User: The target is an HMA domain-containing protein from Chitinophaga: MLGIFRTNITTVQDRNNVINAISAQFAINACSVDLEDCDKVLRIDSPQSLTEQTIIDFVSLMGFNCAILD
The starting binder is a nanobody: QLQLVESGGGLVQPGGSLRLSCEASGFTLSGNPVGWYRQAPGKQRELVAFITGGGITTYADSVKGRFTISRDNAKNTVYLQMNSLRPEDTAIYYCATLPLTGGVVVSPDVYWGKGTPVTVSS
Where do they meet?

Reply: Numbering each chain sequentially, binder Pro33, Tyr37, Leu47, Phe50 and Leu98 cover a hydrophobic helical patch formed by target Phe58, Leu61 and Met62. Nearby, the backbones of binder Gly31 and Gly53 hydrogen-bond to target Gln25. All structures and binding outcomes here come from computation, not experiment. Each trial makes swaps in the template, meaning the best binder so far.

User: True or false: Phe50 to Trp with Leu100 to Trp would cost some binding.

Reply: True, predicted binding falls sharply. In the template, Phe50 in CDR2 lies against the hydrophobic patch, and Leu100 in CDR3 meets target Gln25 and Phe26. The variant cannot be placed reliably, so crowding by the larger rings is only a guess.

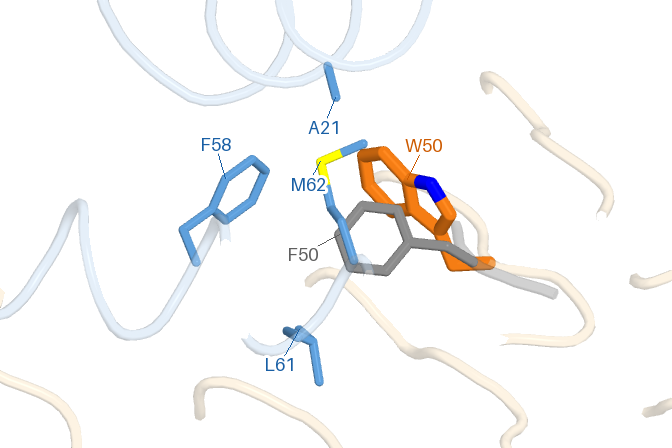
Phe50 to Trp, with the old side chain gray, the new one orange, and target Ala21, Phe58, Leu61 and Met62 blue. Here and below, any dashes link polar atoms that lie close in one sampled model; the description keeps to bonds found in a majority of the models.

User: Suppose Pro108 to His and Val110 to Tyr go in. What happens to binding?

Reply: Predicted binding stays put, as does the template. In CDR3, His108 rests on target Gln53, which proline only grazes. Tyr110 keeps valine's contact with target Asp57, hydrogen-bonds to its backbone and reaches Ser60. The added contacts bring no clear benefit.

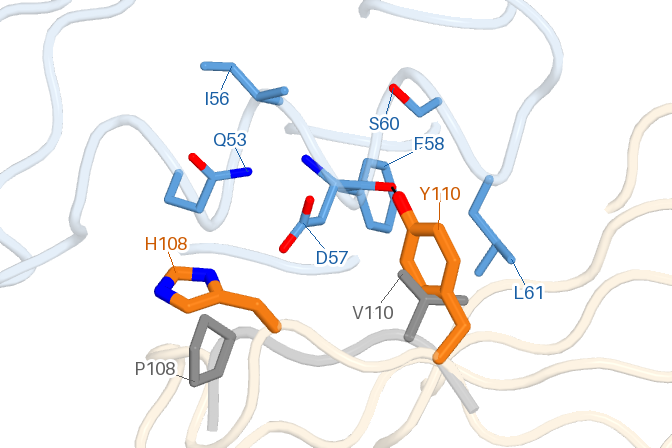
Val110 to Tyr and Pro108 to His beside target Gln53, Asp57 and Ser60.

User: How should Phe50 to Trp with Leu100 to His rank against the template?

Reply: Far below it in the predictions, again without a trustworthy pose. The shared Trp50 suggests that the patch suits phenylalanine's smaller ring, although neither trial isolates that swap.

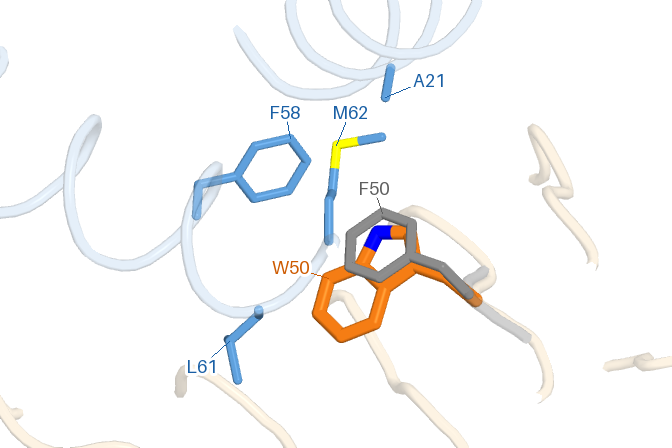
Phe50 to Trp among target Ala21, Phe58, Leu61 and Met62.

User: Determine whether binding rises after Leu100 to Glu and Val105 to Ile.

Reply: No, it is predicted to fall. Leucine sits against target Gln25 and Phe26, whereas Glu100 only skims target Phe26 and Thr54. A carboxylate probably suits that aromatic surface poorly. Binder position 105 makes no lasting contact either way.

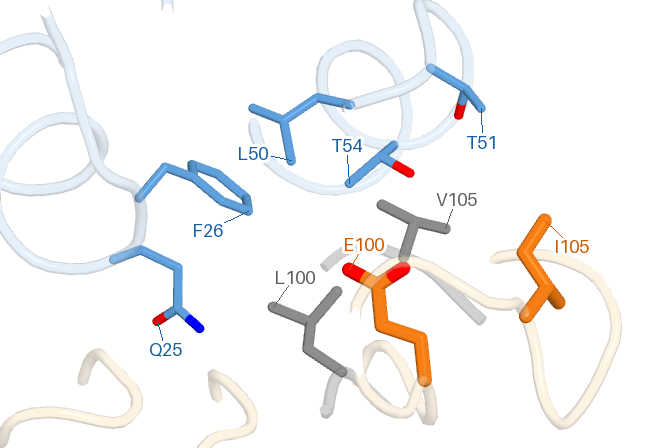
Leu100 to Glu and Val105 to Ile with target Gln25, Phe26 and Thr54.

User: With Ile56 to Val and Gly102 to Arg, would the binder lose grip?

Reply: No, its modelled grip tightens, and this becomes the template. Val56 in CDR2 touches target Ala24 just as isoleucine does, and CDR3 position 102 has no stable contact before or after. The contacts do not explain the gain.

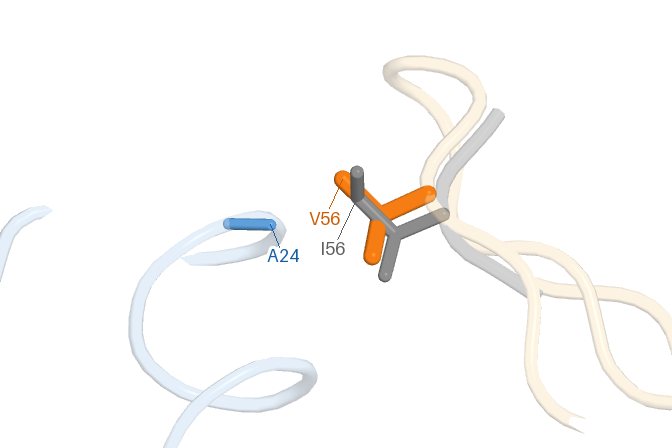
Ile56 to Val next to target Ala24.

User: True or false: Ser107 to Thr with Asp109 to Glu would cost some binding.

Reply: False; predicted binding is retained, and the template stands. Neither original CDR3 residue steadily engages the target. Thr107 does not either, and the longer Glu109 merely brushes target Asp57.

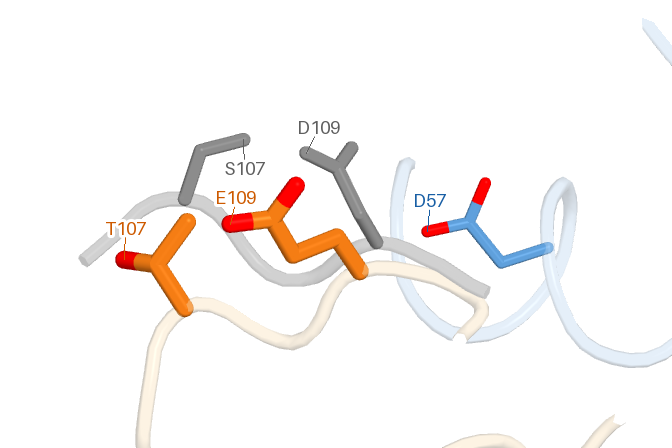
Asp109 to Glu and Ser107 to Thr with target Asp57.

User: What happens to binding with Gly31 to Ala and Leu98 to Phe?

Reply: Computed binding drops steeply. Ala31 keeps the backbone bond to target Gln25, and Phe98 adds target Leu61 to leucine's contacts with Asp57 and Phe58. However, binder Leu100 loses target Gln25 and Phe26. The bulkier ring may displace CDR3, though the alanine could also contribute.

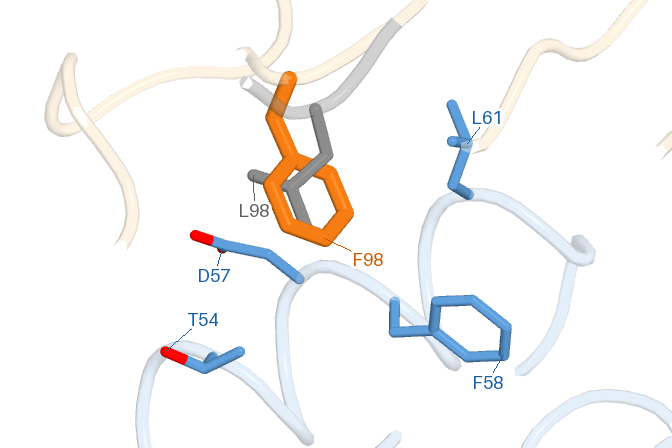
Leu98 to Phe beside target Asp57, Phe58 and Leu61.

User: Where does Ser30 to Asp with Leu100 to Ile rank?

Reply: About level with the template in the predictions, so neither swap is kept. Binder position 30 remains without a steady partner. Ile100 holds target Phe26 while giving up Gln25, suggesting that a similar aliphatic side chain can serve here.

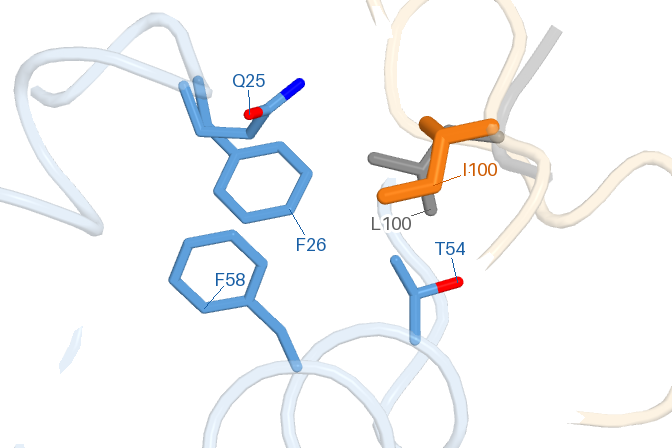
Leu100 to Ile near target Gln25 and Phe26.

User: Does binding rise after Val56 to Met and Leu100 to Ile?

Reply: No, predicted binding stays flat, and the template is unchanged. Met56 extends from target Ala24 to Asn20 and Ala21, while Ile100 this time retains both of leucine's partners. Covering more of the helix does not by itself appear to help.

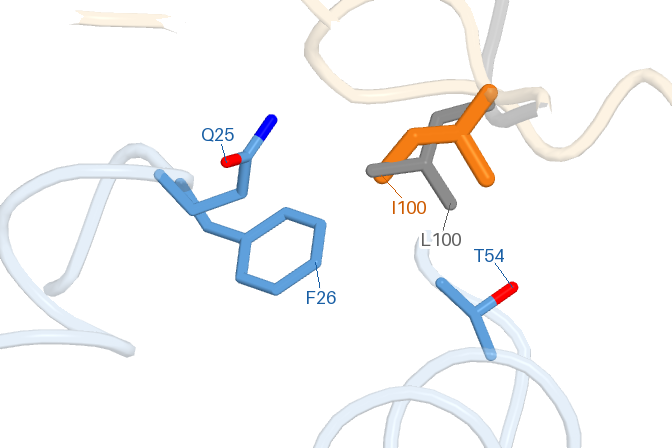
Leu100 to Ile with target Gln25, Phe26 and Thr54.

User: Would Thr52 to His with Gly53 to Asn loosen the grip?

Reply: Yes, the expected grip loosens greatly. His52 adds target Ala24 to threonine's contact with Ala21, but Asn53 lacks glycine's backbone bond to target Gln25, and binder Val56 comes off target Ala24. Larger side chains may keep this CDR2 turn from seating closely.

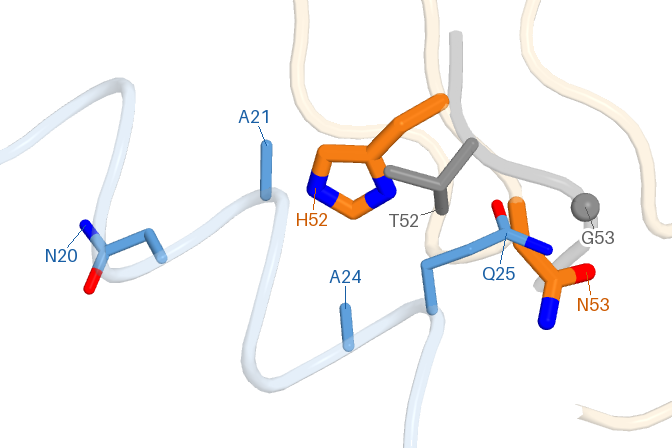
Thr52 to His and Gly53 to Asn facing target Ala21, Ala24 and Gln25.

User: True or false: Gly53 to Tyr with Ala96 to Arg would cost some binding.

Reply: True, and the predicted loss is large. Tyr53 preserves the backbone bond to target Gln25, and Arg96 presses on target Leu61, which alanine hardly reaches. The contacts offer no explanation; losing glycine's flexibility or putting charge beside the hydrophobic patch might be responsible.

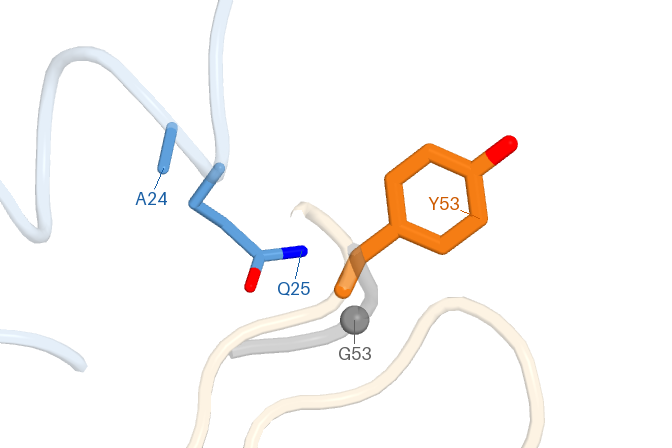
Gly53 to Tyr beside target Ala24 and Gln25.

User: If Thr58 to Ser and Pro108 to Ala go in, what happens?

Reply: Modelled binding decreases. Binder position 58 still meets target Asn17, and position 108 still grazes target Asp57. Both swaps trim nonpolar surface, but the contacts reveal no clear cause.

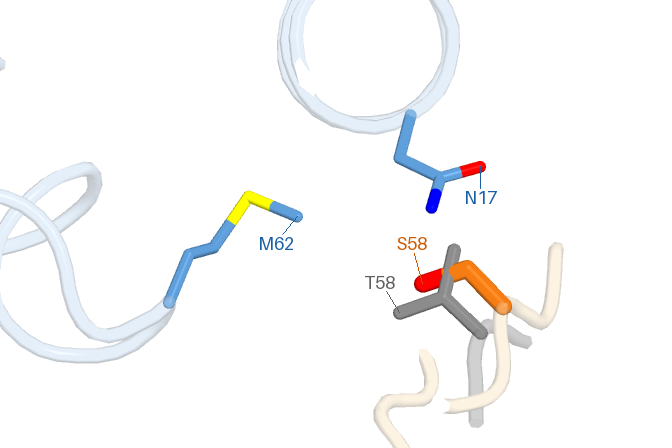
Thr58 to Ser with target Asn17 and Met62.

User: How should Gly31 to Asn with Pro33 to Thr be ranked?

Reply: Far below the template for predicted binding. The original CDR1 residues supply a backbone bond to target Gln25 and packing against Phe58 and Leu61. The variant has no dependable pose; replacing both a glycine and a proline could alter the loop's shape.

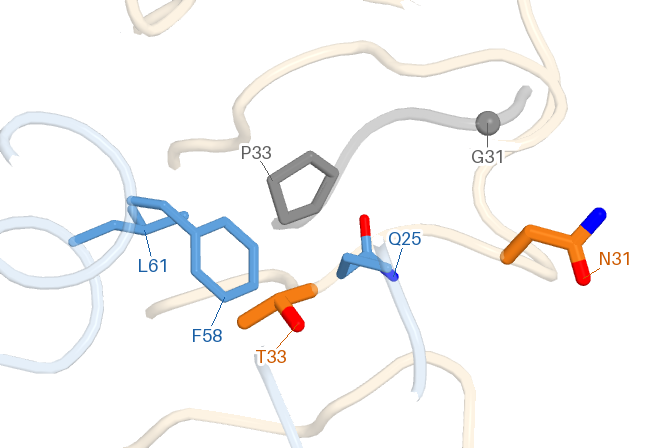
Pro33 to Thr and Gly31 to Asn with target Gln25, Phe58 and Leu61.

User: Determine whether binding rises after Val56 to Glu and Ala96 to Tyr.

Reply: No, computed binding falls a long way. Glu56 adds target Asn20 to the Ala24 contact. Tyr96 lies against target Leu61 and bonds to its backbone, but binder Tyr37 loses its packing there. The two tyrosines may compete for space, and the new charge may also cost something.

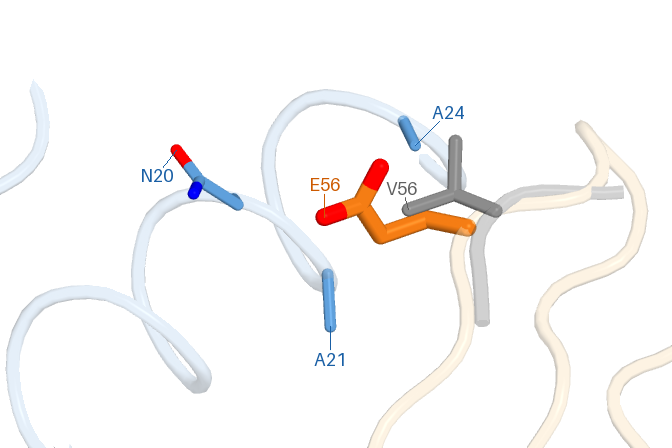
Val56 to Glu near target Asn20, Ala21 and Ala24.

User: Would a variant with Ala96 to Ser and Leu98 to Asp lose grip?

Reply: Yes, its predicted grip is far weaker, and no reliable pose emerges. Leu98 normally rests on target Asp57 and Phe58. Aspartate would shrink that hydrophobic cover and bring like charges together, a plausible reason for the loss.

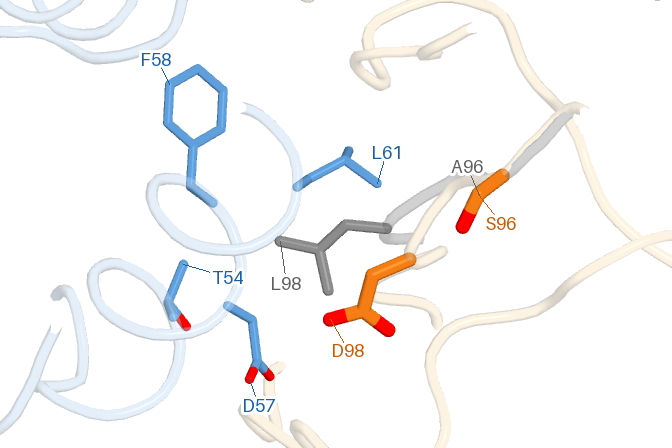
Leu98 to Asp and Ala96 to Ser, overlaid on the template's pose, with target Asp57, Phe58 and Leu61.

User: True or false: Pro33 to Phe with Val56 to Phe would cost some binding.

Reply: False; predicted binding holds about level, and the template stays. Phe33 keeps target Phe58 and Leu61 and adds packing and a backbone bond to Gln25. Phe56 trades target Ala24 for Asn17, Asn20 and Ala21. Binder Leu98, however, loses target Asp57 and Phe58, so gains and losses may cancel.

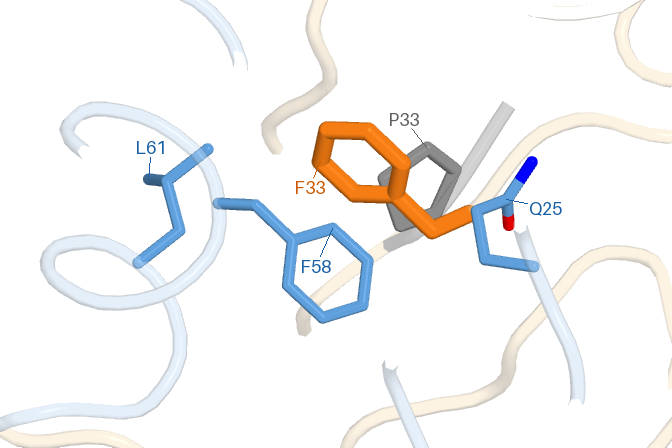
Pro33 to Phe beside target Gln25, Phe58 and Leu61.

User: What do Gly31 to Tyr and Ala96 to Ser do to binding?

Reply: It is predicted to decrease. Tyr31 retains the backbone bond to target Gln25, and Ser96, like alanine, only skims target Leu61. These unchanged contacts leave the decline unexplained.

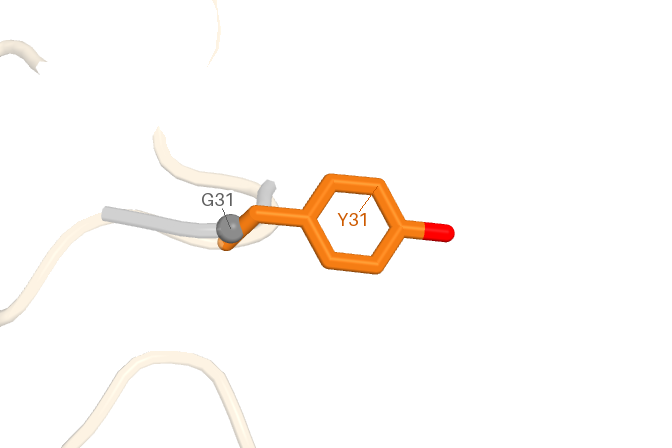
Gly31 to Tyr, with no target residue near enough to draw.

User: How does Pro99 to Val with Val106 to Ile rank?

Reply: Above the template in the predictions, so both swaps carry forward. Val106 has no steady partner, but Ile106 pairs backbone to backbone with target Ser49 and Thr51, nestles against Leu50 and makes a backbone bond to Thr54. CDR3 thus engages a target loop, perhaps helped by the larger hydrophobic side chain. Binder position 99 has no lasting contact either way, though removing its proline may let CDR3 rearrange.

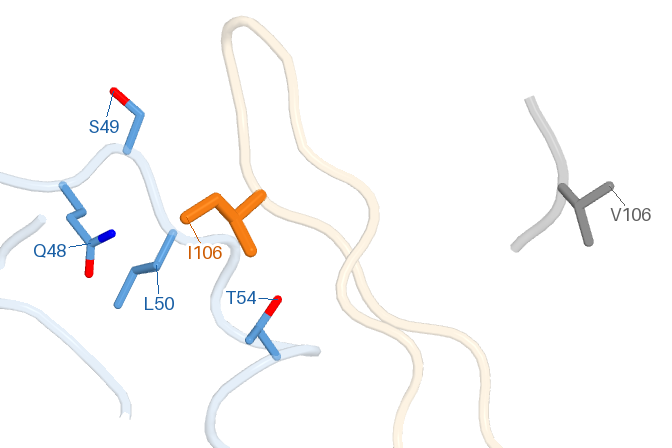
Val106 to Ile, with the old binder overlaid on the new pose, near target Ser49, Leu50 and Thr54.

User: Does binding rise after Val56 to Leu and Pro108 to Gly?

Reply: Yes, predicted binding rises, making this the template. Leu56 keeps target Ala24 and reaches Asn20. Gly108 exchanges proline's packing against target Gln53 and Thr54 for a backbone bond to Thr54. Glycine offers flexibility and an amide hydrogen that proline lacks, which may help, but neither swap is tested alone.

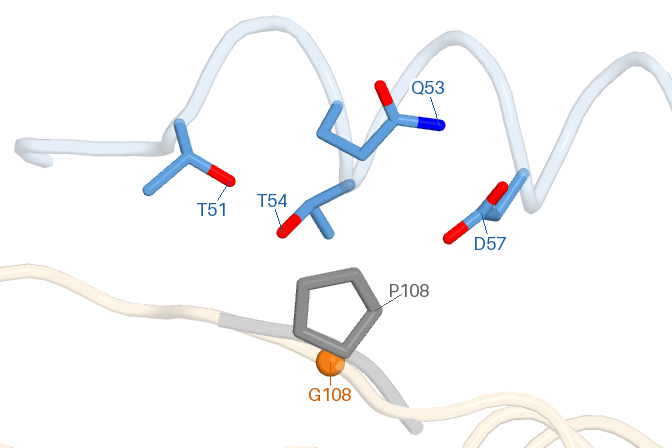
Pro108 to Gly beside target Gln53 and Thr54.

User: Which design is best overall?

Reply: That one, which is predicted to bind far better than the start. It carries Ile56 to Leu, Pro99 to Val, Gly102 to Arg, Val106 to Ile and Pro108 to Gly, and its interface is modelled with confidence.
Its sequence is: QLQLVESGGGLVQPGGSLRLSCEASGFTLSGNPVGWYRQAPGKQRELVAFITGGGLTTYADSVKGRFTISRDNAKNTVYLQMNSLRPEDTAIYYCATLVLTRGVVISGDVYWGKGTPVTVSS

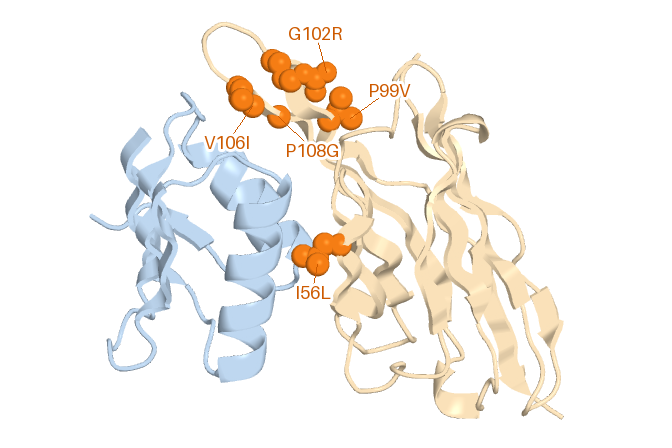
The whole complex, with the target pale blue, the binder pale orange and side chains differing from the start as orange spheres.

User: What does this target want from a binder?

Reply: The predictions favor hydrophobic cover over target Phe58, Leu61 and Met62 from binder Pro33, Tyr37, Leu47, Phe50 and Leu98, plus leucine or isoleucine at 100 against target Phe26. They favor glycines at binder 31 and 53, whose backbones bond to target Gln25, a small alanine at 96, and a nonpolar residue at 56 near target Ala24. In CDR3, they favor Ile106, alongside Val99, pairing with the target loop at Ser49 and Thr51, and Gly108 bonding to target Thr54.

Because the swaps come in pairs, individual blame is tentative. Still, the predictions argue against tryptophan at binder 50, acids at 98 or 100, and added bulk at 31, 52, 53, 96 or 98, especially where a new contact displaces an established one.